# Reading a nanobody interface with an SMI1/KNR4 family protein

The target, an SMI1/KNR4 family protein from Alcaligenaceae: MTFEEACLRLSAWIALSQGALIDTGHTERQAFCRTRAVHEAELHAFEQAHNLALPKSYRRFLIEVGAVEIFSGEKTAGIDILPPADIADFSASVFSNYGEDLFPQVLLAVSLPKFGYFGGFLMGSTEQNYSLFYPDIPPELWIEESEPLDFESWLVQLVNSRATKV

The starting nanobody, numbered sequentially rather than by an antibody scheme: QVQLVETGGGSVQAGDSLTLSCAASERIPDTSRIGWYRQVPGKEREPVAALDVGSDSTNYADSVEGRFTISRDNAKNTMYLRMSSLKPEDTAVYYCAAHIFYSRIEFKFYWGQGTQVTVSS

The site combines a helical face of the target (Asp86, Phe90, Ser93, Val94, Asn97) with nearby strands and loops (Asp80, Pro113, Phe118, Pro135). The nanobody reaches it mainly through its CDR3 loop. All structures and outcomes here are computed, and none is measured. Each mutant is compared with the parent sequence, the best design up to that point.

## Ile105 to Leu

What does changing the binder's Ile105 to Leu, in CDR3, do? Computed binding goes down sharply. Both isomers lie against target Leu82 and Phe90, while binder Arg104 switches its salt bridge from target Asp86 to Asp80. These contacts do not explain so large a loss.

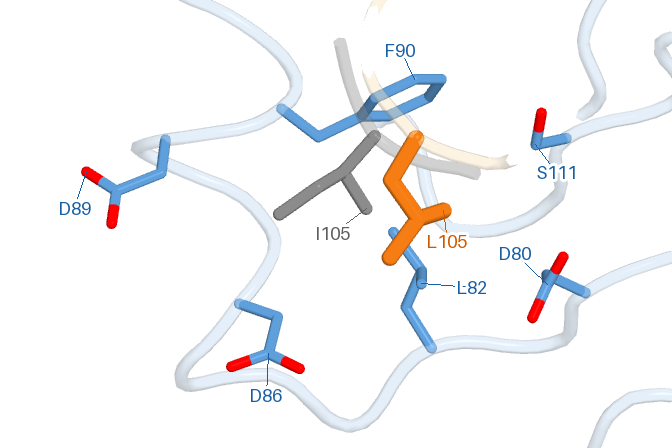
Ile105 to Leu near target Leu82 and Phe90, with the old side chain gray, the new orange and target residues blue. Each close-up shows one of several predicted models, with close polar atoms joined by dashes; a bond that most other predictions lack is treated as absent in the text.

## Phe101 to Ser, Phe107 to Leu

How do two CDR3 changes, Phe101 to Ser and Phe107 to Leu, fare? The calculation strongly disfavors them, and no reliable pose emerges. In the parent sequence, Phe101 rests on target Phe90, Pro113, Gly116 and Phe118, and Phe107 on Val94, Asn97, Phe118 and Pro135. Smaller side chains probably cover this largely nonpolar surface poorly.

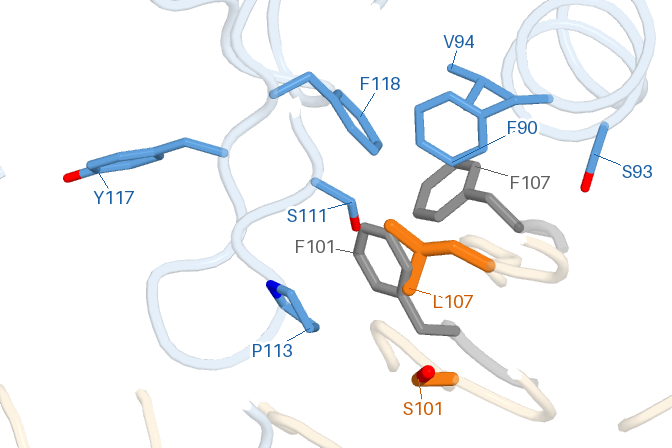
Phe101 to Ser and Phe107 to Leu near target Phe90, Val94 and Phe118.

## Phe101 to Ser, Lys108 to Pro, Phe109 to Asp

What about Phe101 to Ser, Lys108 to Pro and Phe109 to Asp? The predicted effect is strongly negative, and the binder's placement is uncertain. Lys108 only grazes the target, but Phe109 lies against target Asn97 and Tyr98. Two packing rings disappear, and proline may also constrain the loop.

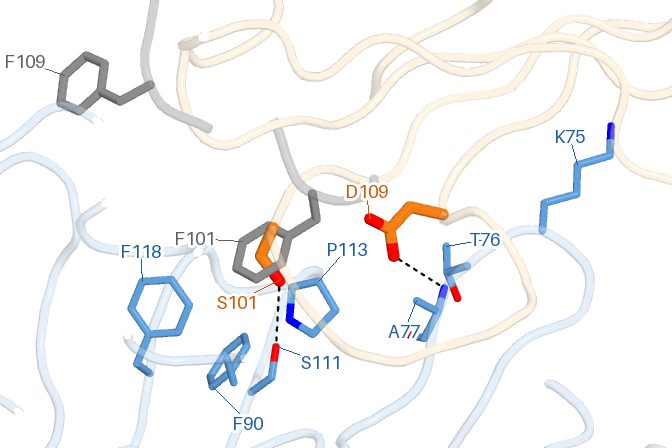
Phe101 to Ser and Phe109 to Asp, with target Phe90, Pro113 and Phe118.

## Phe101 to Leu, Phe109 to Tyr

What follows from Phe101 to Leu with Phe109 to Tyr? The mutant underperforms badly in silico, without a dependable pose. Leucine keeps position 101 hydrophobic and tyrosine keeps 109 aromatic, so conserving chemical class is not enough here.

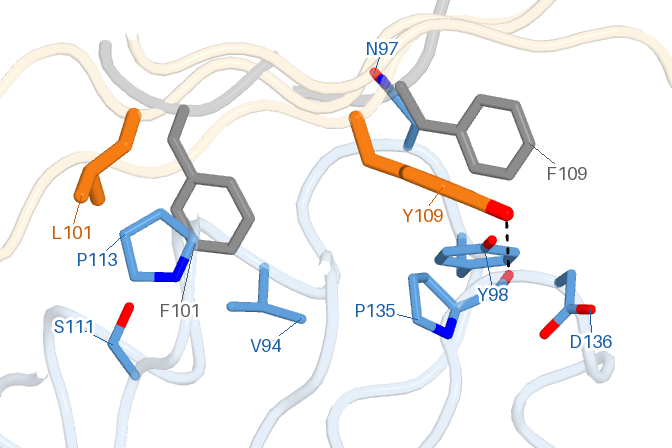
Phe101 to Leu and Phe109 to Tyr near target Pro113, Asn97 and Tyr98.

## Phe101 to Ser, Phe107 to Glu, Phe109 to Leu

How do Phe101 to Ser, Phe107 to Glu and Phe109 to Leu perform? They are predicted to be highly deleterious, leaving the pose unresolved. Three rings go at once, and a charge replaces the one beside target Val94 and Phe118, where burying it would likely be costly.

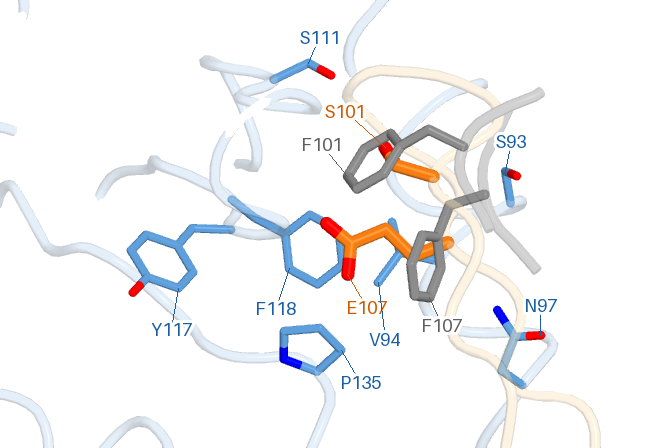
Phe101 to Ser and Phe107 to Glu, laid onto the earlier pose near target Val94 and Phe118.

## Phe109 to Leu

And Phe109 to Leu alone? It is predicted to be beneficial, and this mutant becomes the parent sequence. Leucine keeps both the packing on target Asn97 and Tyr98 and the backbone hydrogen bond to Asn97. A ring is evidently unnecessary, though the unchanged contacts leave the gain unexplained.

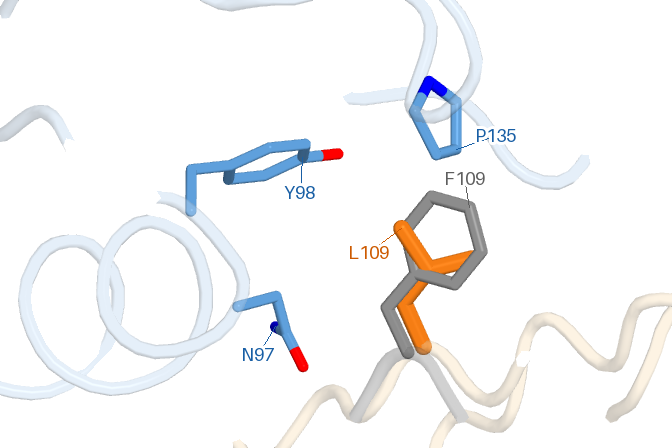
Phe109 to Leu beside target Asn97, Tyr98 and Pro135.

## Ser55 to Asp, Ser57 to Asp, Phe107 to Glu

What happens with Ser55 to Asp and Ser57 to Asp in CDR2, plus Phe107 to Glu? Computed binding falls steeply, and no pose can be trusted. Neither serine has a stable target contact, so losing Phe107's packing is the likelier cause, though it is not isolated.

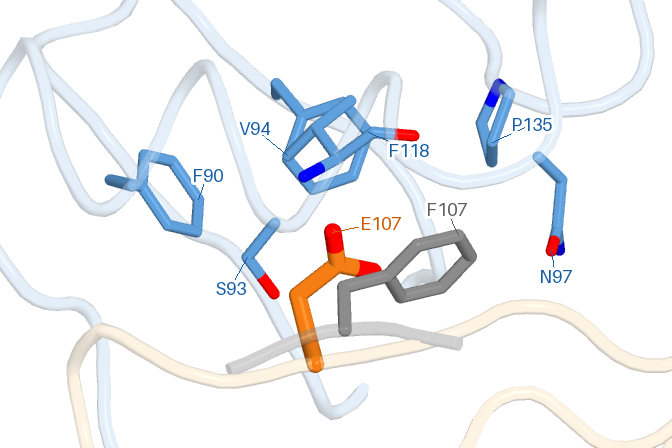
Phe107 to Glu near target Val94, Phe118 and Pro135.

## Leu109 to Glu

How does Leu109 to Glu compare? The calculation disfavors it. Glutamate retains the contacts with target Asn97 and Tyr98 and adds a hydrogen bond to Tyr98, while binder Arg33 gains a salt bridge to target Asp136. The cost of stripping water from a carboxylate may outweigh these additions.

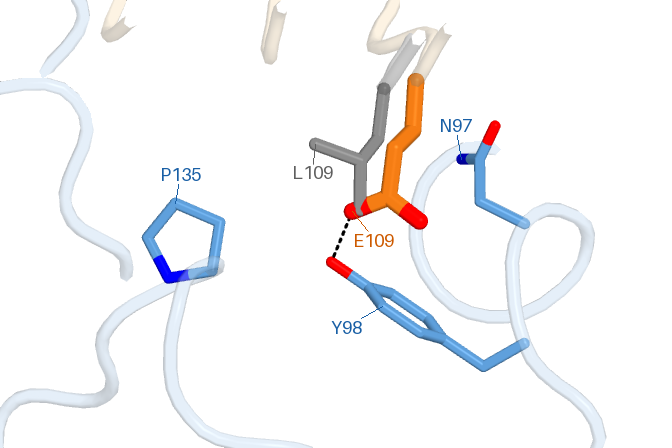
Leu109 to Glu beside target Asn97 and Tyr98.

## Phe101 to Arg, Phe107 to Arg, Leu109 to Asn

What comes of Phe101 to Arg, Phe107 to Arg and Leu109 to Asn? The mutant is heavily disfavored by the calculation and finds no convincing pose. Arginine is large, but its charge probably suits the surface around target Phe118 poorly.

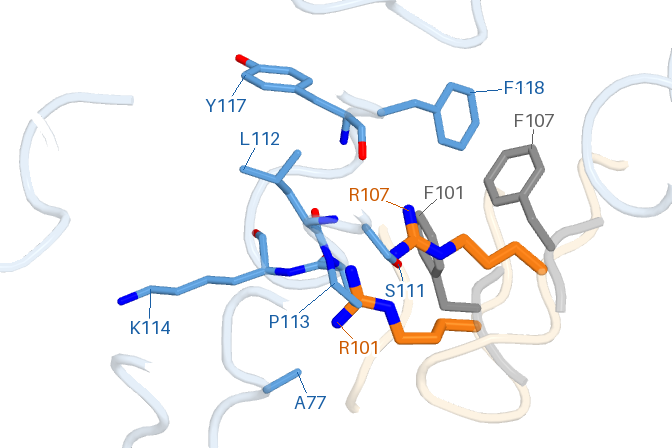
Phe101 to Arg and Phe107 to Arg, laid onto the earlier pose near target Pro113 and Phe118.

## Phe101 to Asn, Glu106 to Tyr, Leu109 to Tyr

Where do Phe101 to Asn, Glu106 to Tyr and Leu109 to Tyr lead? Computed binding drops a long way, with the pose in doubt. Glu106 only brushes target Ser93, so a ring there may be poorly placed to replace Phe101's packing.

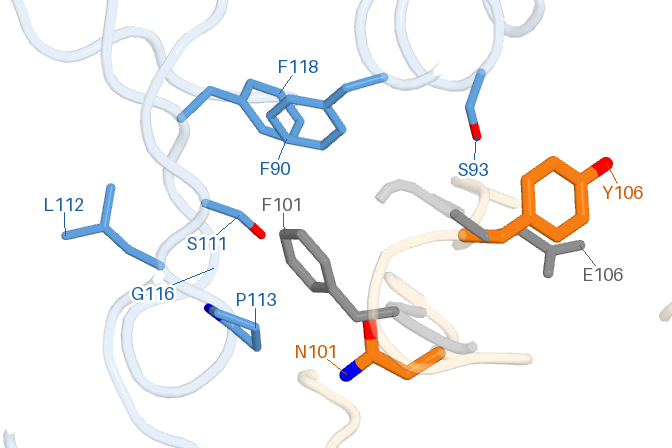
Phe101 to Asn and Glu106 to Tyr, laid onto the earlier pose near target Ser93 and Pro113.

## Thr31 to Ala, Phe101 to Gly, Arg104 to Tyr

What about Thr31 to Ala in CDR1, with Phe101 to Gly and Arg104 to Tyr? The predicted effect is severely negative, and no firm pose results. Thr31 makes little contact, but glycine removes Phe101's whole side chain, and tyrosine cannot reproduce Arg104's salt bridge to target Asp86.

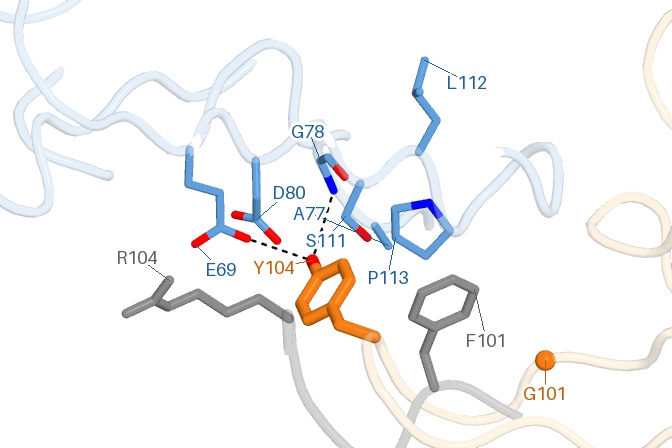
Phe101 to Gly and Arg104 to Tyr near target Asp80 and Pro113.

## Phe101 to Met

What does Phe101 to Met do by itself? It is predicted to be neutral, so the parent sequence stays. Methionine keeps only target Pro113 among the ring's partners. New contacts may compensate: binder Arg33 hydrogen-bonds to the target backbone at Lys114, and framework Trp111 meets target Asp136.

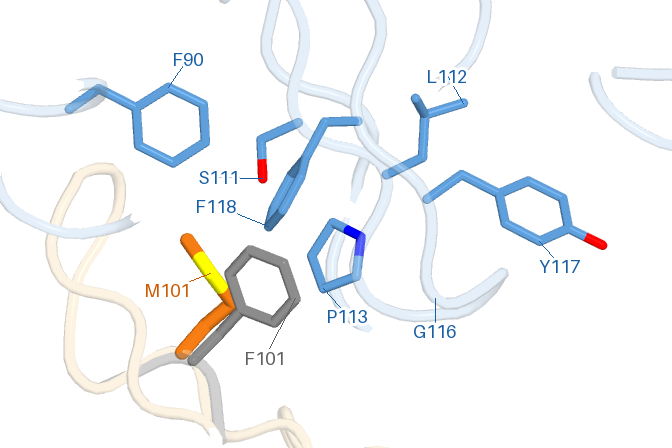
Phe101 to Met near target Phe90, Pro113 and Phe118.

## Phe101 to Lys, Phe107 to Tyr, Leu109 to Asn

How do Phe101 to Lys, Phe107 to Tyr and Leu109 to Asn fare? They underperform by a wide margin in silico. Lys101 forms salt bridges with target Glu69 and Asp80, Tyr107 shifts toward target Phe90 and Pro113, and Asn109 keeps its backbone bond but loses its packing. The new charge pairs apparently cannot offset this rearrangement.

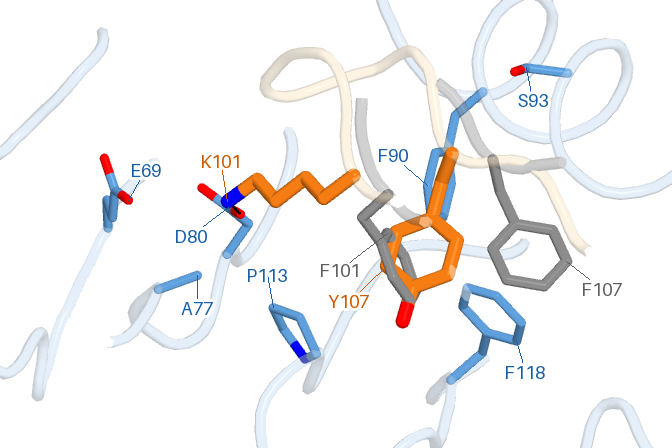
Phe101 to Lys and Phe107 to Tyr near target Glu69, Asp80 and Phe90.

## Arg33 to Ile, His99 to Lys, Ile105 to Leu

What is the effect of Arg33 to Ile in CDR1, with His99 to Lys and Ile105 to Leu in CDR3? Computed binding is about unchanged, and the parent sequence is kept. Position 33 remains peripheral, while Lys99 adds a salt bridge to target Asp136 and a hydrogen bond to the Gly116 backbone. Leu105 keeps isoleucine's partners, so its earlier penalty may be offset or depend on context.

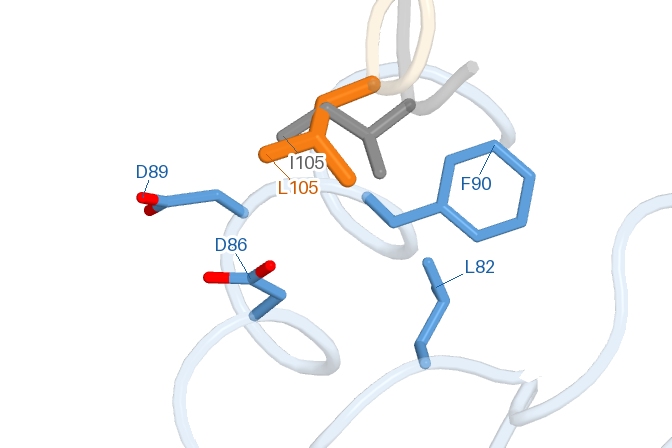
Ile105 to Leu beside target Leu82, Asp86 and Phe90.

## Arg33 to Lys, Ile105 to Leu, Phe107 to Leu

And Arg33 to Lys, Ile105 to Leu and Phe107 to Leu? The calculation disfavors them strongly and yields no credible pose. Arg33 hardly engages the target, so the two leucines, which reshape the packing around target Phe90 and Phe118, are the likelier causes.

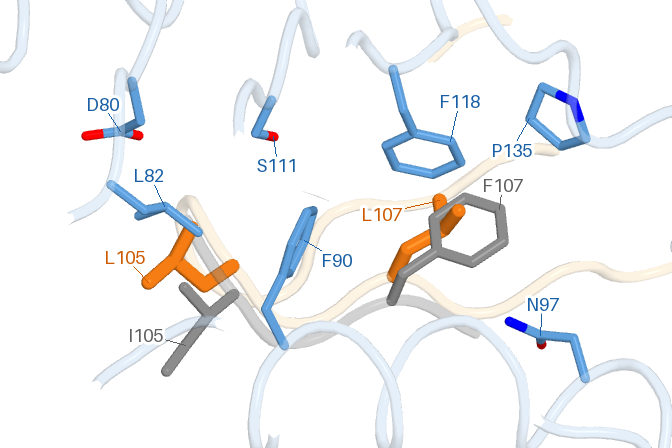
Ile105 to Leu and Phe107 to Leu near target Leu82, Phe90 and Phe118.

## Ser55 to Asp, Phe101 to Trp

What do Ser55 to Asp and Phe101 to Trp bring? The pair outperforms the parent sequence in silico and is carried forward. Trp101 gives up target Phe90 but still covers Pro113, Gly116 and Phe118, and adds a hydrogen bond to Ser111. Position 55 now reaches target Thr76 and, like binder Asp52, forms a salt bridge with Lys114. Either change could drive the gain.

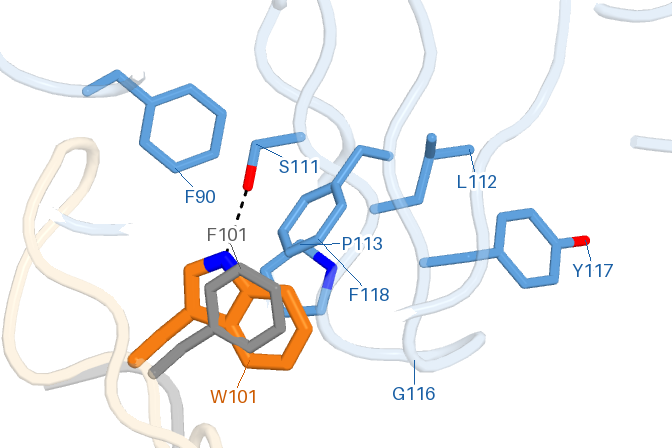
Phe101 to Trp near target Ser111, Pro113 and Phe118.

## Thr31 to Lys, Ser57 to Gly, Lys108 to Arg

How do Thr31 to Lys, Ser57 to Gly and Lys108 to Arg perform? The predicted effect is positive, giving a new parent sequence. Lys31 stays against target Ala77, reaches Pro113 and forms a salt bridge with Asp80. Positions 57 and 108 lose hydrogen bonds to target Lys114 and Ser96, respectively, and binder Asp52 loses its salt bridge. Lys31 is thus a plausible but unproven source of the gain.

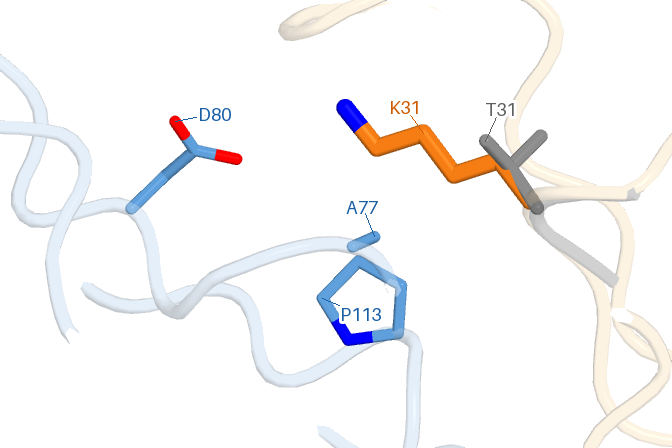
Thr31 to Lys beside target Ala77, Asp80 and Pro113.

## What this target wants

The best design carries Lys31, Asp55, Gly57, Trp101, Arg108 and Leu109, and is predicted to bind far better than the start, with a confidently modelled interface: QVQLVETGGGSVQAGDSLTLSCAASERIPDKSRIGWYRQVPGKEREPVAALDVGDDGTNYADSVEGRFTISRDNAKNTMYLRMSSLKPEDTAVYYCAAHIWYSRIEFRLYWGQGTQVTVSS

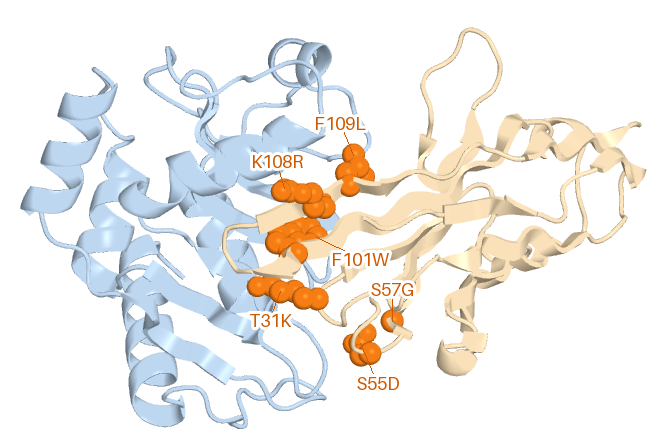
The final complex, with the target pale blue, the binder pale orange and changed side chains as orange spheres.

The predictions favor a hydrophobic CDR3 core. Binder position 101 suits Trp or Phe over target Pro113 and Phe118, and tolerates Met. Phe107 is best kept against target Val94 and Pro135, although its replacements all come with other changes. Ile is the safer choice at 105, by target Phe90, and Leu beats Phe and Glu at 109, by target Tyr98. Backbone bonds from 107 and 109 to target Ser93 and Asn97 accompany this packing.

Around that core, the favored design matches charges: binder Lys31 and Arg104 face target Asp80, Arg104 also reaches Glu69, and binder Asp55 faces target Lys114. The predictions argue against small or charged residues at 101 and 107, and against trading hydrophobic packing for extra polar contacts.